# Side-chain swaps in a minibinder against a Bacteroidota carbonic anhydrase

The target was a carbonic anhydrase from Bacteroidota.

Target sequence: MGCDNSKSDKKANDEPKKHWNYDGETGPEHWSEIDQNDCGGSAQSPVDIVETEKDETLKPIDFHYSHETKIHDVVNNGHSIQFDFEEGDYIILGGDRYNLVQFHFHEPAEHTIRGVRYPLVIHMVHMNKEGKFAVVAVMAKESKDNNETFDFLDKFLPIKVNETIEVKDVFNLNNVLPENQTYYTYTGSLTTPPCTEGVQWYIFKNSVDVSLKMIEDLRKIMPVNNFRNIQQLNGRIIKESI

Starting binder sequence: SLEAQVRRFIRRSLAEGLNVEQAWEAFEPFWKELTGGDLATPFFVRMLRELFERLFGLLETGKDTTPPEEDR

Computed backbone of the complex, before any changes:
């Protein structure tokens, strides 16, 4: 097992590195000031979904999620709670396989629909072999009706910042998806630095129900309002499946 | 795009004379630090390394025709 000992040549003259967060001088409106990112680009996310073009050629998303999805770990990375996955779950888009890599939460949601902000969103992040991202967004609202999958996920909370918990259990990931899977779609970006563009977004029109307990448990351990401000469309068209 | 950001890093690494292993050693921790660890699971890192090594080979040999301006 080799160790890398080449670090001895590093210079000590580095200025303190700006770290991004969701508030103040390092909050979302200032992320473009960080080197080596796309946050100042013209095709950014999230957006407010208002004007759409209905497109009858849009197909339902071809989900290939296991009934026994294998989680690798759960982590509090300091800006979200993230569930990381083993290889095995994917979607097919235009004949191309996009592997599920992770999902994470924003409280409240990042995209808005005609100005309405849901109390929670799940971003299910997929990547193909060429490094292109596809993100499926599931809006969630508070309900007294429980979702067994969210109740299962809640069992791993709380998690301290920078803590990682290995998970050995499996669950049916399909249960986080709404029954009606019509969606809005457009090309945007990751919503955290580096704000990588070229991301194909799929935002389900219908929300799922999540217990108030789950929302409160997430709120207690994530940054307050861990959402990025709305970005300009800059001529992009949001399409709507029927 | 991720691909564009990887290309930009590789071009800089090649200008510094780094080979693929040296470039990856510099890139992986840079990327983890920039993203706060969000894209750092073993499965994702393996996919990212495969992409990195493929693009490095293309750029090193001059077979990548993607214009640099797309790599903002």
């Amino acid at each position: 097992m080799g160790c890398d000992n080449s670090k001895s040549d590093k210079k000590a003259n580095d200025e303190p590195k700006k770290h991004w967060n969701y508030d103040g001088e390092t909050g979302p409106e200032h992320w473009s000031e960080i080197d080596q990112n796309d946050c100042g680009g013209s095709a950014q996310s999230p957006v407010d979904i208002v004007e759409t073009e209905k497109d009858e050629t849009l197909k339902p998303i071809d989900f290939h999620y296991s009934h026994e999805t294998k989680i690798h770990d759960v982590v509090n990375n300091g800006h979200s709670i993230q569930f990381d996955f083993e290889e095995g779950d994917y979607i097919i888009l235009g004949g191309d396989r996009y592997n599920l890599v992770q999902f994470h939460f924003h409280e409240p949601a990042e995209h808005t629909i005609r100005g309405v902000r849901y109390p929670l969103v799940i971003h299910m992040v997929h990547m193909n072999k060429e490094g292109k991202f596809a993100v499926v967004a599931v809006m969630a609202k508070e309900s007294k009706d429980n979702n067994e999958t969210f109740d299962f996920l809640d069992k791993f909370l709380p998690i301290k910042v920078n803590e990682t918990i290995e998970v050995k259990d499996v669950f049916n990931l399909n249960n986080v998806l709404p029954e009606n899977q019509t969606y809005y779609t457009y090309t945007g970006s990751l919503t955290t630095p580096p704000c990588t563009e070229g991301v194909q977004w799929y935002i389900f029109k219908n929300s799922v129900d999540v217990s108030l307990k789950m929302i409160e448990d997430l709120r207690k351990i994530m940054p307050v309002n861990n959402f990025r401000n709305i970005q300009q469309l800059n001529g992009r068209i949001i399409k709507e499946s029927i | 795009s991720l691909e564009a950001q990887v290309r930009r890093f590789i071009r800089r690494s090649l200008a510094e004379g780094l080979n693929v292993e040296q470039a990856w050693e510099a890139f992986e921790p840079f990327w983890k630090e920039l993203t706060g660890g969000d894209l750092a699971t073993p499965f994702f890192v393996r996919m990212l390394r495969e992409l990195f090594e493929r693009l490095f080979g293309l750029l090193e040999t001059g077979k990548d025709t993607t214009p640099p301006e797309e790599d903002r």

All structures and binding effects described here were computed, and none was measured.

## 1. L51→G

The first candidate carried L51→G in the binder's third helix, where the leucine had rested against target E130. Compared with the starting design, which served as the reference, the swap was expected to hurt binding severely. No reliable bound arrangement emerged, and the swap was dropped. Glycine removes the side chain and favors helices poorly, so it may have cost both a contact and local stability.

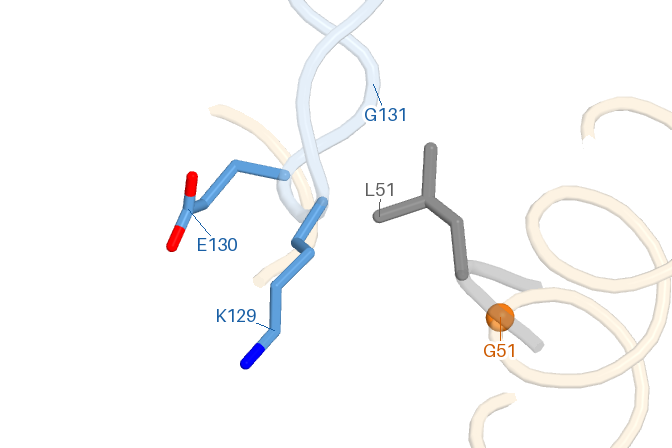
Binder swap L51→G beside target K129, E130 and G131, with the old side chain in gray, the new residue in orange and the target's residues in blue. Dashes in these pictures mark polar contacts in a single prediction; the text follows the consensus of the predictions, so the two can differ.

## 2. M47→K

Also in helix 3, M47→K replaced a methionine that lay against target strand residues N99 and M127. This was expected to hurt badly, and the reference stood. The candidate could not be placed on the target with confidence. A plausible cause was the cost of burying a charge where an uncharged, flexible side chain had fitted.

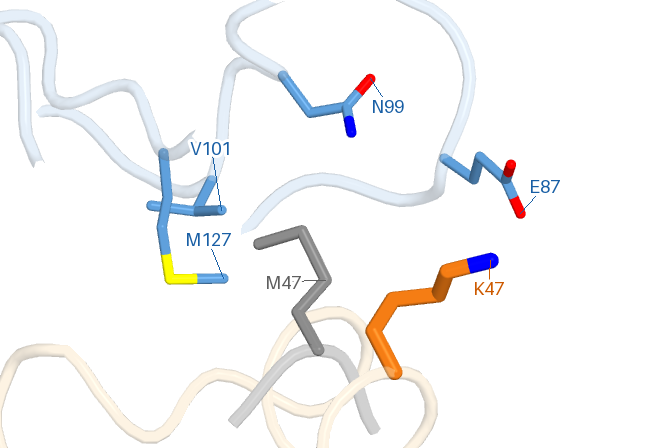
Binder swap M47→K with target E87, N99, V101 and M127.

## 3. E3→P

Near the start of helix 1, E3→P replaced a glutamate that only grazed target E130. The swap was expected to help greatly, and this candidate became the reference. P3 settled against target G131 and binder L39 gained contact with target F133, while binder E33 lost its packing against target K17. Proline is often well tolerated in a helix's first turn and may have steadied this one. Removing a negative charge near target E130 could also have contributed.

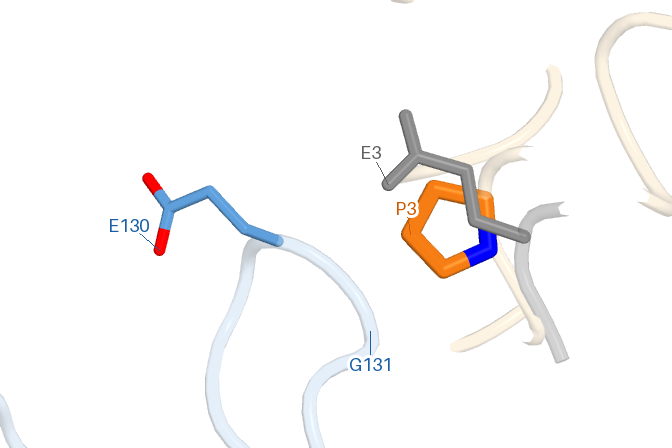
Binder swap E3→P next to target E130 and G131.

## 4. D38→M and T41→S

Both swaps fell in the loop between helices 2 and 3. Binder D38 had hydrogen-bonded to target N77 and, through its backbone, to target Q82, while binder T41 had leaned on target D84. Together, D38→M and T41→S were expected to help, and both joined P3 in the reference.

M38 gave up the bond to N77 but nestled against target W20, S80 and H104, with its backbone bonded to target Q82 and Q102. S41 kept the contact with D84. Elsewhere, binder Q5 packed against target P194 and T196, and the backbone of binder L34 bonded to target W20. A pocket lined with aromatic rings probably suited methionine better than a short, charged aspartate, although neither swap was tested alone.

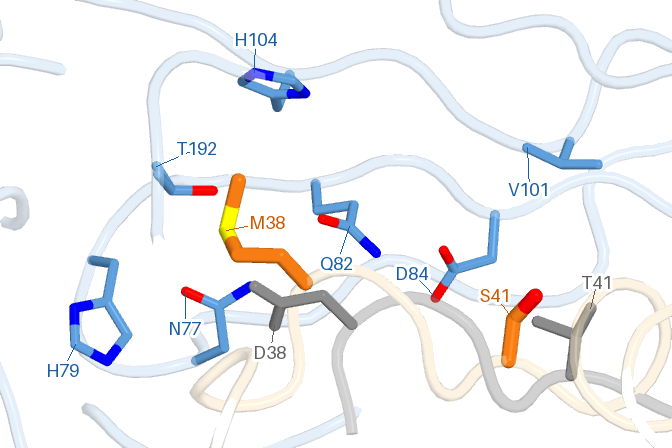
Binder swaps D38→M and T41→S among target N77, H79, Q82, D84 and H104.

## 5. Q5→L and E33→Q

This candidate paired Q5→L in helix 1 with E33→Q in helix 2. Q5 had hydrogen-bonded to target D38 and T196 and lain against P194 and T196, whereas E33 had only brushed target K18. The pair was expected neither to help nor to hurt, and was not kept. L5 retained just the P194 contact, Q33 grazed target H19, and binder L2 lost target G131. The hydrogen bonds of Q5 apparently added little net benefit, perhaps because water could replace them.

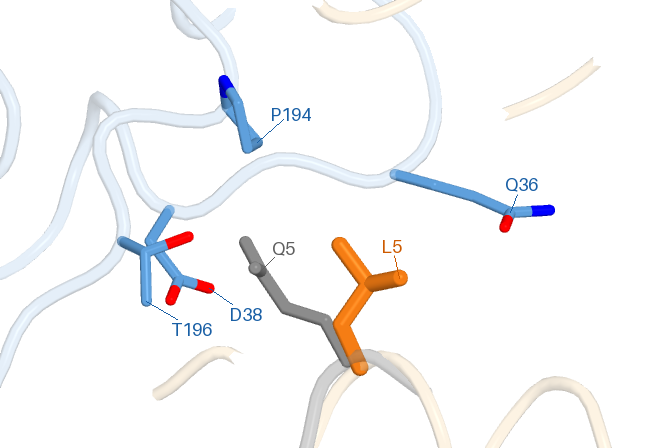
Binder swap Q5→L with target Q36, D38, P194 and T196.

## 6. T35→S and R49→Q

T35→S trimmed a helix 2 residue in light contact with target W20, P193 and P194, and R49→Q changed a helix 3 residue with no lasting target contact. Predicted binding stayed about level, so the reference was unchanged. S35 made the same faint contacts, and Q49 also stayed clear of the target. Neither the threonine methyl group nor the arginine charge seemed important.

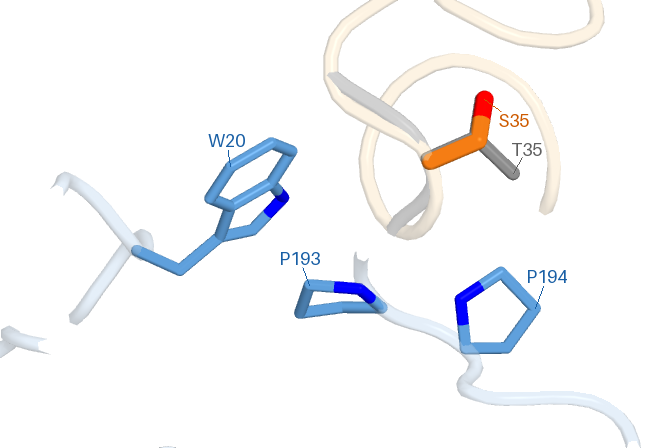
Binder swap T35→S near target W20, P193 and P194.

## 7. F43→S

In helix 3, F43→S removed a ring that had spread across target E86, E87, N99 and V101. The swap was expected to hurt and was set aside. S43 formed a hydrogen bond to the backbone of target F85, but the ring's packing was gone, and binder M47 lost contact with target N99. A small polar group probably could not make up for that much lost surface.

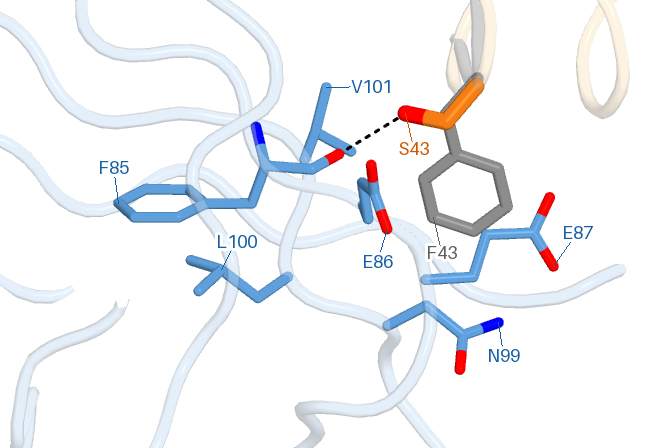
Binder swap F43→S with target F85, E86, E87, N99 and V101.

## 8. F9→W

F9→W enlarged a helix 1 side chain that had only skimmed target Q36. No real change in binding was expected, and the reference kept F9. Tryptophan touched Q36 just as lightly, which suggested that the larger ring found no further surface to cover.

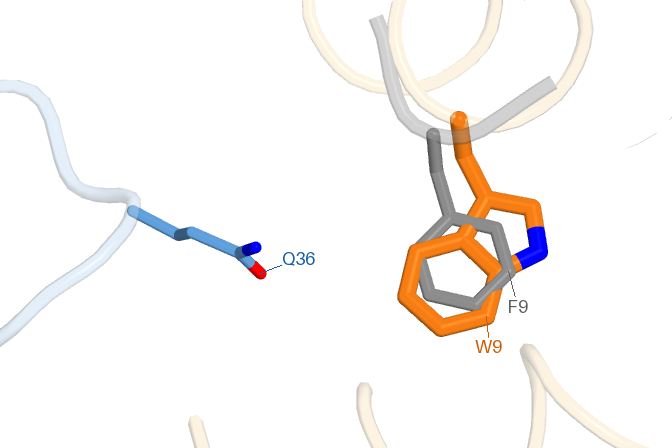
Binder swap F9→W beside target Q36.

## 9. S1→H and L51→R

S1→H at the binder's N terminus came with L51→R in helix 3. In the reference, S1 made glancing contact with target D38, T196 and E197, as did L51 with target K129, E130 and G131. The combination was expected to hurt, and neither swap was carried forward.

H1 lay loosely by target E130, G131 and K132, while R51 bonded to the backbone of target K129 and pressed against E130 and G131. Binder Q5 and R8 gained hydrogen bonds to target Q36, but binder L2 lost target G131 and F133, and Q5 lost its bond to target T196. The new residues may have crowded the same target loop and displaced the start of helix 1, though their effects could not be separated.

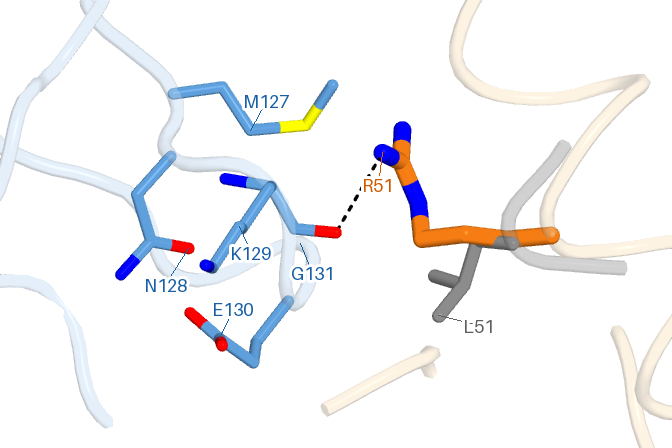
Binder swap L51→R alongside target M127 through G131.

## 10. R12→K

R12→K kept the positive charge of a helix 1 residue that had hydrogen-bonded to target Q36. The expected effect was neutral, leaving the reference in place. K12 lost the bond and only brushed Q36, so that bond seemed to contribute little.

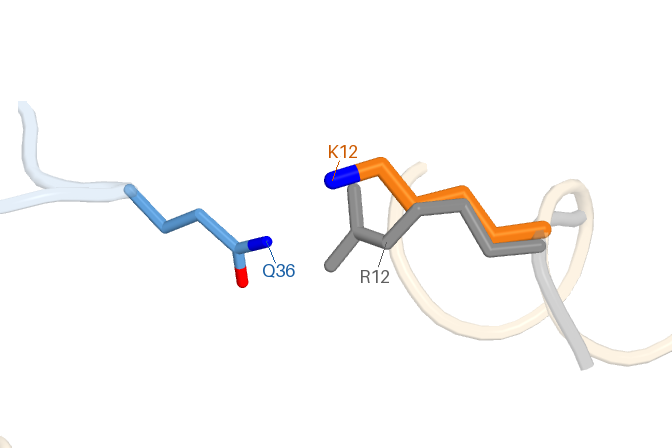
Binder swap R12→K near target Q36.

## 11. R72→Y

At the binder's C terminus, R72→Y replaced an arginine in marginal contact with target D38. It was expected to make little difference and was not adopted. Y72 found no stable partner, although binder L2 picked up a contact with target M127. The tail was probably too peripheral to matter much.

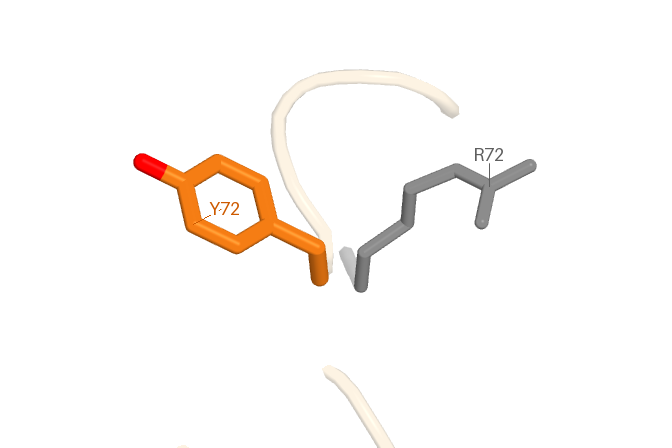
Binder swap R72→Y, with no target residue near enough to be drawn.

## 12. T35→L and F43→Y

This candidate combined T35→L with F43→Y. T35 had sat lightly by target W20, P193 and P194, and F43 had covered target E86, E87, N99 and V101. The swaps were expected to hurt a great deal, and both were discarded.

L35 held no steady target contact, and Y43 kept only E87 and N99. Binder Q5 also lost target P194, and binder R12 and F30 both lost target Q36. Leucine's bulk or tyrosine's added hydroxyl may have shifted the binder on its site, but neither could be blamed individually.

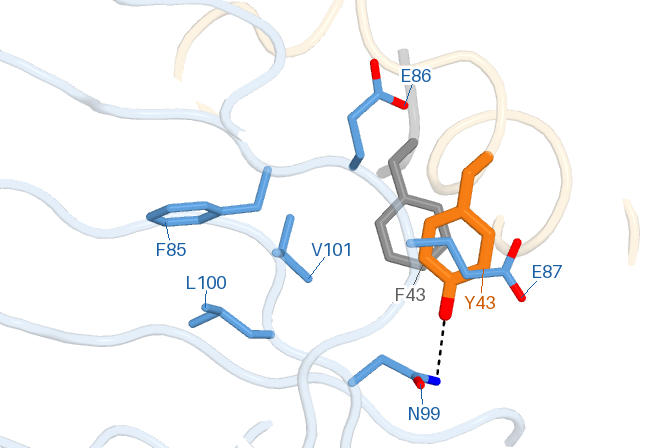
Binder swap F43→Y with target E86, E87, N99 and V101.

## 13. L2→G and R72→N

L2→G removed a helix 1 side chain seated on target G131 and F133, while R72→N altered the tail residue that grazed target D38. On balance the pair was expected to leave binding about the same, and the reference held.

G2 made a backbone-to-backbone hydrogen bond with target E130, and N72 had no persistent contact. Binder P3 gained packing against target G131, a contact that had faded in the reference, and binder L34 met target D35. Binder R12 and F30 lost target Q36. The new contacts may have offset these losses and the missing leucine.

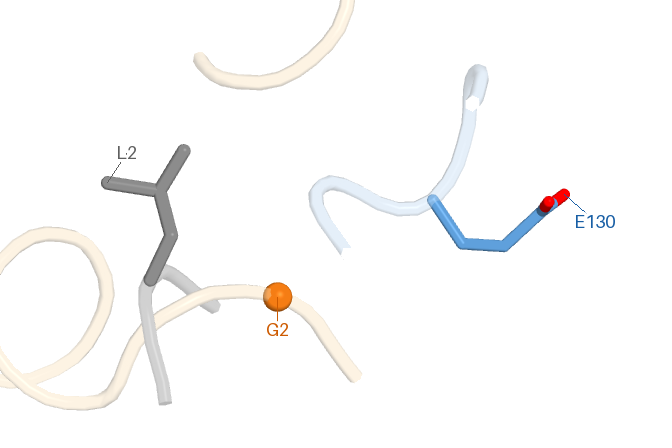
Binder swap L2→G near target E130, with the old binder laid onto the new pose.

## 14. R12→T

R12→T put a short, uncharged residue in place of the arginine bonded to target Q36. Neither help nor harm was expected, and the swap was not retained. T12 made no lasting target contact. Together with the lysine variant, this suggested that neither the bond nor the charge was needed here.

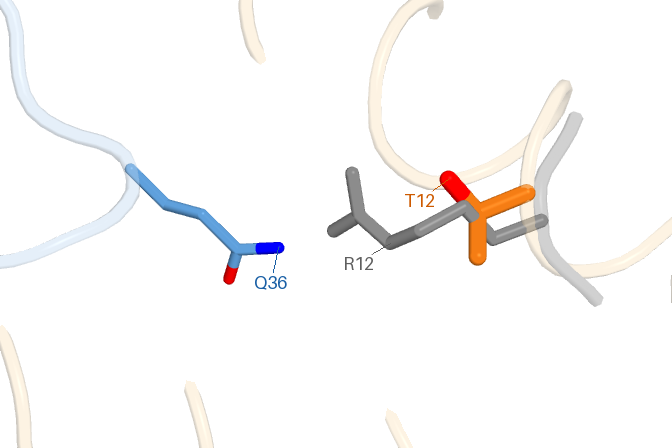
Binder swap R12→T beside target Q36.

## 15. E33→D

E33→D shortened an acidic helix 2 residue that lay just within reach of target K18. The prediction was essentially unchanged, and E33 stayed. D33 made only fleeting contact with target K17 and H19, consistent with a tolerant position at the rim of the interface.

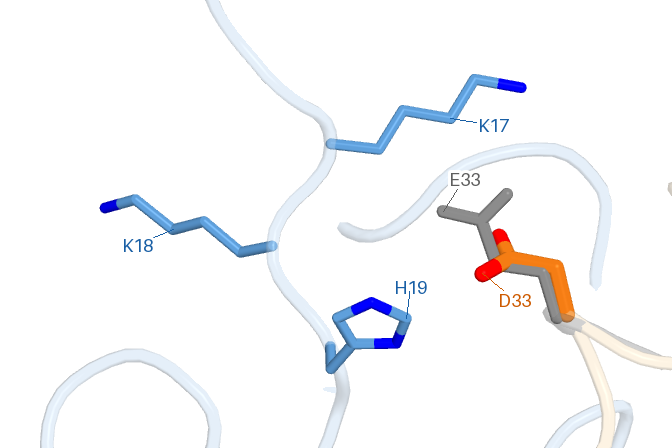
Binder swap E33→D near target K17, K18 and H19.

## The best design and what the predictions favored

Candidate 4 was the best overall. It carried E3→P, D38→M and T41→S, and was predicted to bind far better than the start, with a confidently modelled interface.

Final binder sequence: SLPAQVRRFIRRSLAEGLNVEQAWEAFEPFWKELTGGMLASPFFVRMLRELFERLFGLLETGKDTTPPEEDR

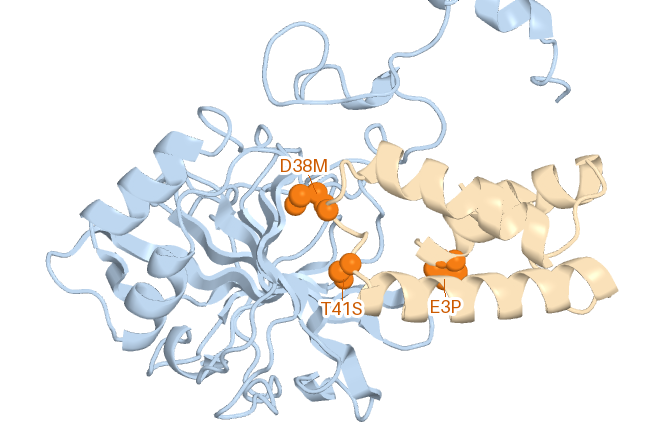
The whole final complex, with the target in pale blue, the binder in pale orange and the side chains that differ from the start as orange spheres.

The predictions favored a nonpolar face on helix 3, with binder F43, F44 and M47 covering the target's strands around N99, V101, M127 and F133. Phenylalanine at 43, methionine at 47 and leucine at 51 fared best among the residues tried. Proline was favored at binder position 3. So was methionine at 38, reaching toward target W20 and H104, although it was assessed only together with serine at 41.

Binder positions 5, 9, 12, 33, 49 and 72 tolerated the swaps tried, as did position 2 when other contacts formed. The predictions argued against lysine at 47, glycine at 51 and serine at 43, and against the pairs H1 with R51 and L35 with Y43. Overall, they favored preserving close nonpolar packing on the target's strands over adding hydrogen bonds at the edges of the site.